# A minibinder at the edge strand and helices of a hydrolase

A tryptophan on one of its helices is the landmark of this site on the target, a hydrolase. The starting design, an 80-residue minibinder, lays its second helix over that ring and pairs its second strand with an edge strand of the target.

Target sequence: MPNRMYIEESGDGVPVVCLHTAGSDSRQYRHMQTDDEVLSRFRVLAFDLPWHGKSLPPDRWWRREYLLTSELYIASVMAVIDALDLEQPIVVGCSMAGSLVLELALTHGDRIGGVIGFSGAAKVEGRFDDWSLKPDINSNQAVPSWTYGLMAPQSPEPARREVWWTYAQGGPGVYRGDTYYYSNGMDLRGREREIDTARCPVYLFAGEYDYACSPEETEATIAAIPGARGGVMRGIGHFPVAENYPLCKTYLWPALLDLADRRAGNGIA

Starting binder sequence: MKLKLKALNEEEVAQAIINGYSPMLQSLYRDLEAADDDEEEKVEADIRKLKALQAKEIESSKGIKYYDLEVDFEADDDDN

All structures and effects on binding here are computed, so they are presumably sensible estimates but are not measurements. Each round makes one or two replacements in the template, meaning the best binder so far.

## The paired strand and neighbouring helices

How would you characterise the impact of I17->W/L69->A on the bound state?

The bound state is predicted to be destabilised. L69, on the binder's second strand, fills a nonpolar patch formed by target M5, I7, A79, V80 and A83. Alanine keeps the backbone hydrogen bond to M5 but reaches none of the others. On the binder's first helix, W17 adds contact with target R27. The emptied patch is the likely cause, though the paired replacements cannot be separated.

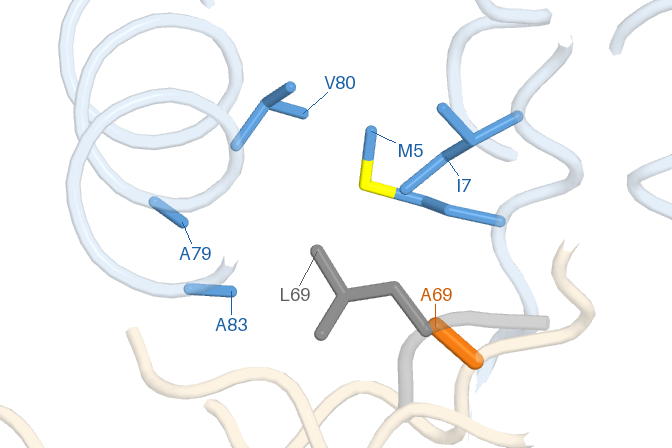
L69->A is shown with the old side chain in gray, the new one in orange, and target M5, I7, A79, V80 and A83 in blue. Throughout, dashed lines are the polar contacts of just the one model drawn; some don't hold up in repeat predictions, and the text doesn't count them.

Is the L50->F/E70->S variant a weaker or stronger partner for the target?

Apparently neither, by prediction, so the template stays. On the binder's second helix, F50 rests against the landmark tryptophan, W165, as leucine does. On its second strand, S70 gives up a salt bridge to target R4 and only grazes P2 and N3, which suggests that this bridge is dispensable.

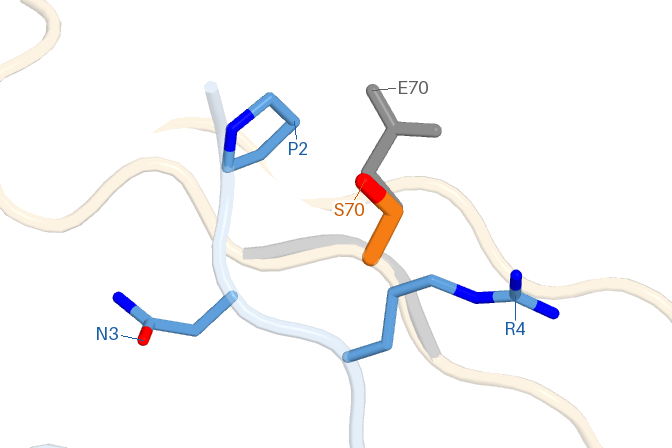
E70->S is shown beside target P2, N3 and R4.

Would E57->Y be a gain or a loss for binding to the target?

Neither one is predicted, and the replacement is set aside. E57, on the binder's second helix, forms a salt bridge with target K54 but lies near the like charge of target E8. Tyrosine trades both for packing against target R27 and R30 and a backbone hydrogen bond to R30. The gains and losses may cancel.

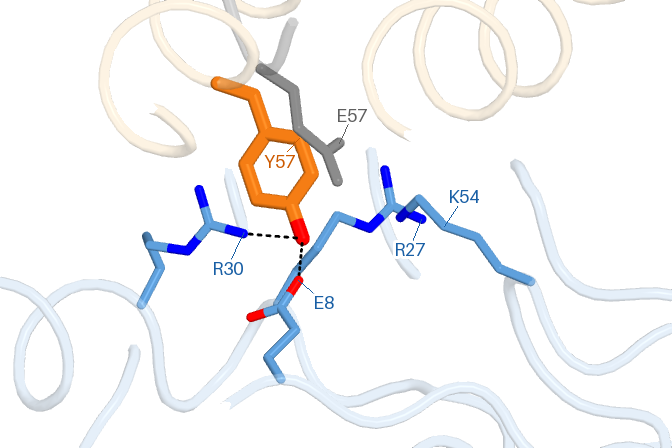
E57->Y is shown among target E8, R27, R30 and K54.

## The rim of the nonpolar patch

Is binding to the target worse or better with L5->W?

Worse, in the prediction. L5, on the binder's first strand, sits against target A83 and L84. Tryptophan merely brushes A83, and binder Y67 also loses touch with L84. The large ring probably fits this spot less well than leucine.

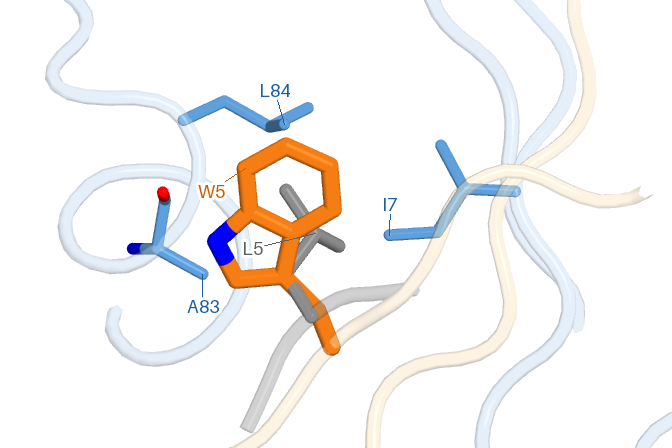
L5->W is shown near target I7, A83 and L84.

Can you say whether L5->D/Y21->D raises binding?

It doesn't; it sharply lowers predicted binding. In the template, L5 covers target A83 and L84, while Y21 on the first helix leans on target R27. The variant cannot be placed reliably on the target, so there are no new contacts to interpret. Putting a charge against nonpolar surface and removing an aromatic ring could each contribute.

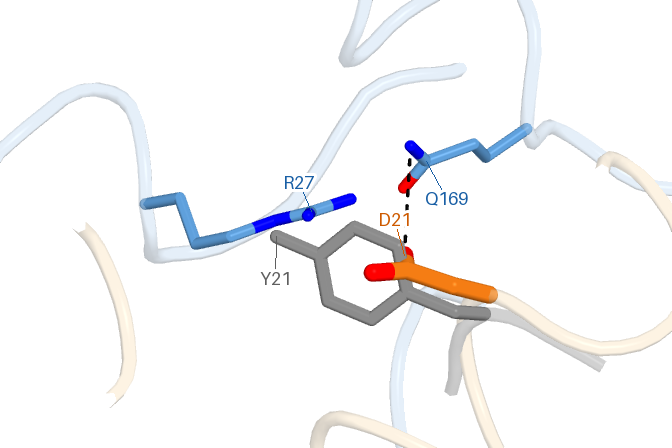
Y21->D is shown with target R27 and Q169.

## The polar face of the edge strand

How would you characterise the impact of E57->Y/Y66->R on the bound state?

The modelled bound state is destabilised. Binder Y57 again meets target R27 and R30. On the binder's second strand, Y66 lies across target Y6 and E8. Arginine there makes a hydrogen bond to Y6 and a salt bridge to E8, but brings positive charge close to target R30. Since E57->Y alone changes little, the arginine is the likely liability, perhaps through that repulsion.

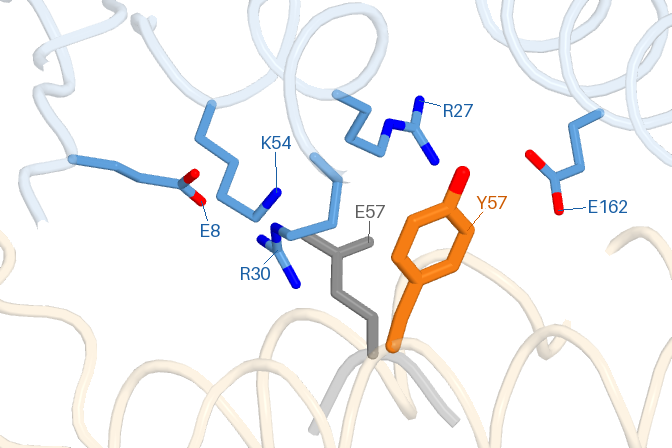
E57->Y is shown with target E8, R27, R30, K54 and E162.

Is the Y66->H variant a weaker or stronger partner for the target?

Stronger, it appears from the prediction, and it becomes the template. Histidine keeps the packing against target Y6 and E8 and adds a hydrogen bond to Y6. A compact, mostly neutral ring plausibly supplies a polar contact without the cost of arginine's charge.

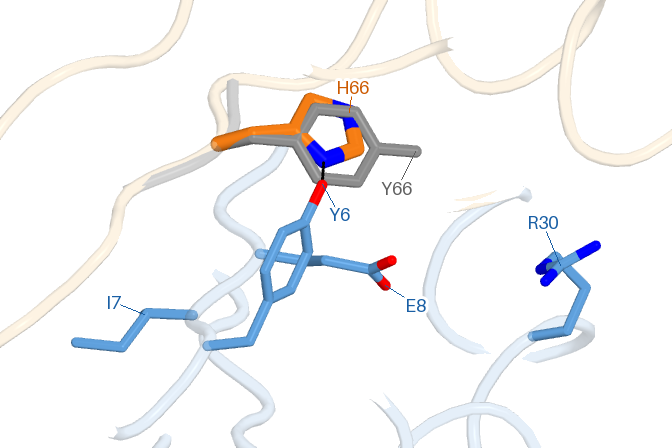
Y66->H is shown beside target Y6, I7, E8 and R30.

## The basic residues facing the binder's helices

Would K49->E be a gain or a loss for binding to the target?

A predicted gain, and E49 joins H66 in the template. K49, on the binder's second helix, sits near the like charge of target R161. Glutamate forms a salt bridge with R161 and a hydrogen bond with target W165, and packs against both. Relief of the repulsion and the new contacts may both help.

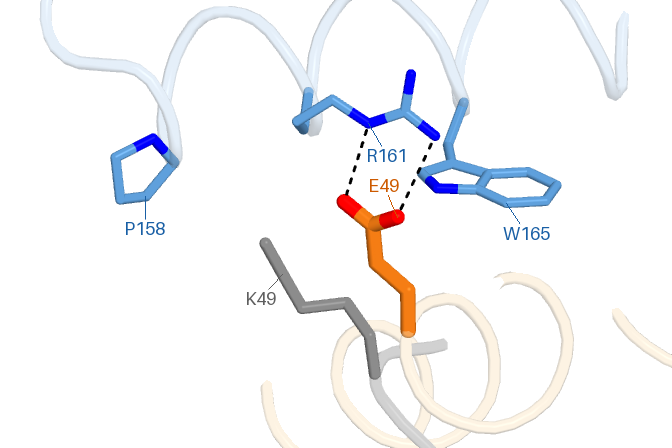
K49->E is shown with target P158, R161 and W165.

Is binding to the target worse or better with G20->H/S60->E?

Better, as computed, and both replacements enter the template. G20, on the binder's first helix, scarcely reaches target Q169, whereas histidine lies against the target loop at G53 and K54 and hydrogen-bonds to K54. On the binder's second helix, E60 turns serine's hydrogen bond with target R30 into a salt bridge. Either change, or both, could be responsible.

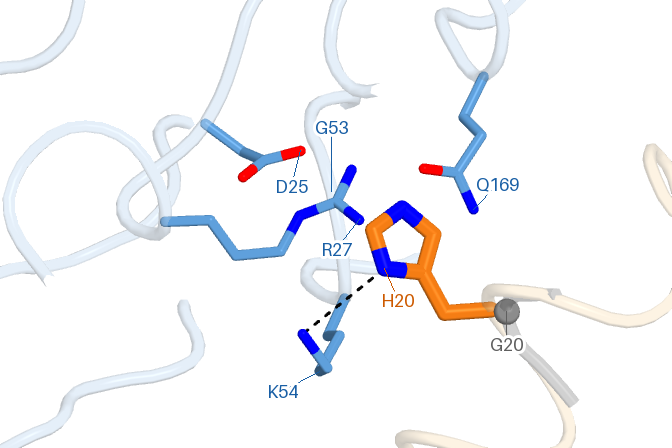
G20->H is shown among target D25, R27, G53, K54 and Q169.

Can you say whether E49->Q/E57->Q raises binding?

It doesn't; predicted binding is flat, and the template stays. Binder Q49 hydrogen-bonds to target R161 and W165 without a salt bridge. Binder Q57 still touches target R27 but sheds both the attraction to K54 and the repulsion from E8. Unless the two replacements offset each other, binder position 49 seems to be served as well by a neutral polar group as by an acid.

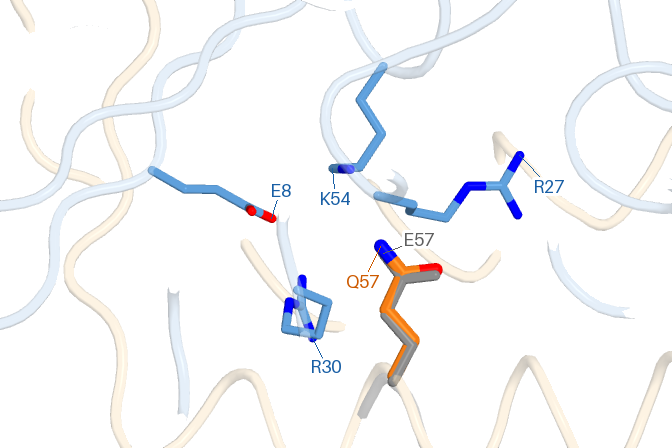
E57->Q is shown with target E8, R27, R30 and K54.

How would you characterise the impact of E57->H/K65->L on the bound state?

Its predicted stability is essentially unaltered, so neither replacement is kept. Binder H57 exchanges the salt bridge with target K54 for hydrogen bonds to R30 and K54, while binder H20 loses its own bond to K54, possibly an even trade. On the binder's second strand, L65 keeps lysine's packing and backbone hydrogen bond with target E9.

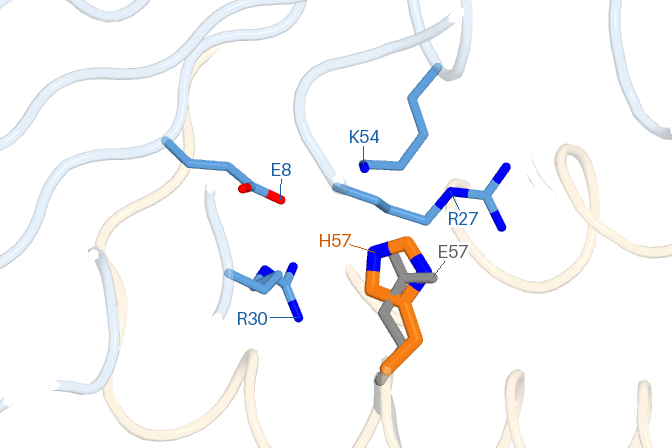
E57->H is shown among target E8, R27, R30 and K54.

## The binder's amino terminus and first helix

Is the M1->L variant a weaker or stronger partner for the target?

Apparently neither, as modelled, and the template keeps M1. Methionine touches target A79, while leucine finds no lasting contact. This terminal contact therefore seems to contribute little.

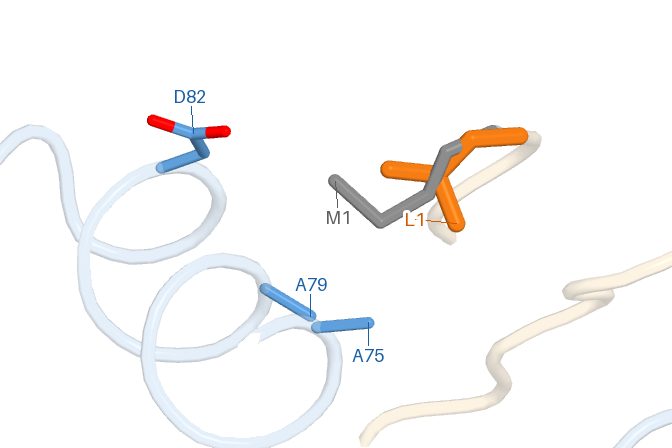
M1->L is shown near target A75, A79 and D82.

Would H20->I be a gain or a loss for binding to the target?

Neither one is expected, so histidine stays. Isoleucine loses the contacts with target K54 but still meets G53, and adds packing against target R27 and a backbone hydrogen bond to Q169. One set of contacts appears to stand in for the other.

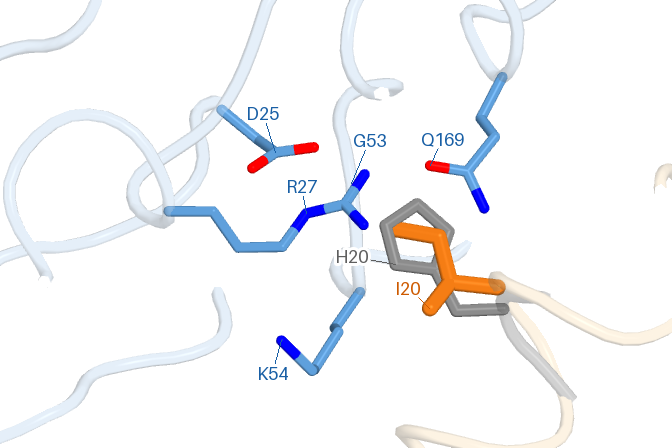
H20->I is shown with target D25, R27, G53, K54 and Q169.

Is binding to the target worse or better with H20->Y?

Neither; predicted binding is about unchanged, and the template stands. Tyrosine spreads over target R27, G53, K54 and Q169, and hydrogen-bonds to the backbone of Q169 instead of to K54. Its wider footprint brings no clear benefit, which suggests that this position accepts quite different side chains.

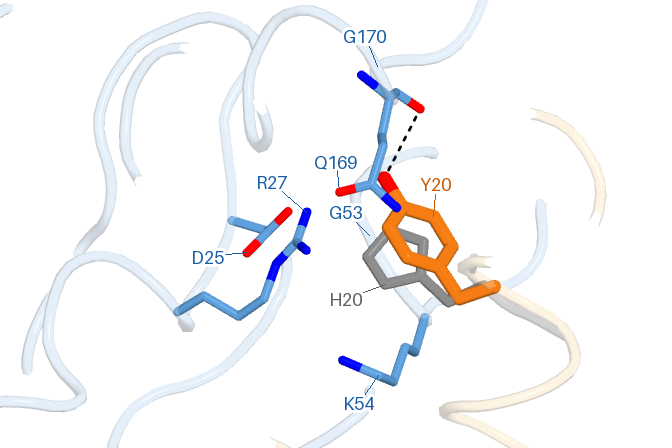
H20->Y is shown beside target R27, G53, K54, Q169 and G170.

## The whole interface

The best design carries G20->H/K49->E/S60->E/Y66->H. It is predicted to bind far better than the starting design, and its interface is modelled with confidence.

Its sequence: MKLKLKALNEEEVAQAIINHYSPMLQSLYRDLEAADDDEEEKVEADIRELKALQAKEIEESKGIKHYDLEVDFEADDDDN

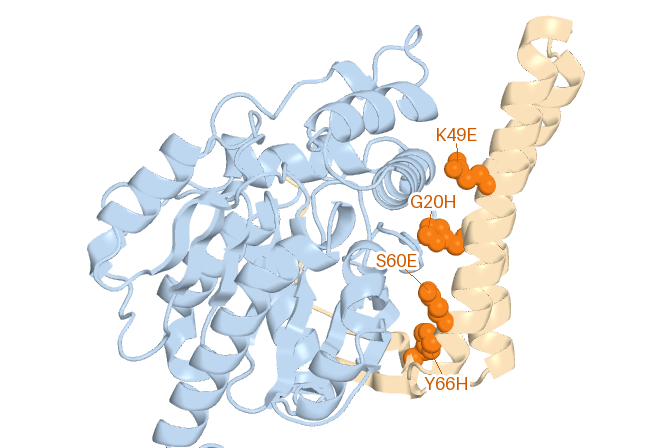
The whole complex is shown with the target in pale blue, the binder in pale orange, and the side chains from G20->H/K49->E/S60->E/Y66->H as orange spheres.

The predictions favour a binder whose strand pairs, through backbone positions 65, 67, 69 and 71, with target E9, I7, M5 and N3. Beside that pairing, they favour leucines at binder positions 5 and 69 to cover the nonpolar patch. Binder M24, L28, L50 and L53 surround target W165 with nonpolar side chains.

Among the binder's polar contacts, the predictions favour histidine at 66 and glutamate, or probably glutamine, at 49 opposite target R161. Glutamate at 60, facing target R30, is favoured together with a substantial side chain at 20, where histidine, isoleucine and tyrosine fare alike. Binder positions 1 and 57 appear tolerant.

The predictions argue against positive charge at binder positions 49 and 66, both near target arginines, and against tryptophan at 5. On the less certain evidence of paired replacements, they also discourage shrinking binder L69 and placing aspartates at 5 and 21.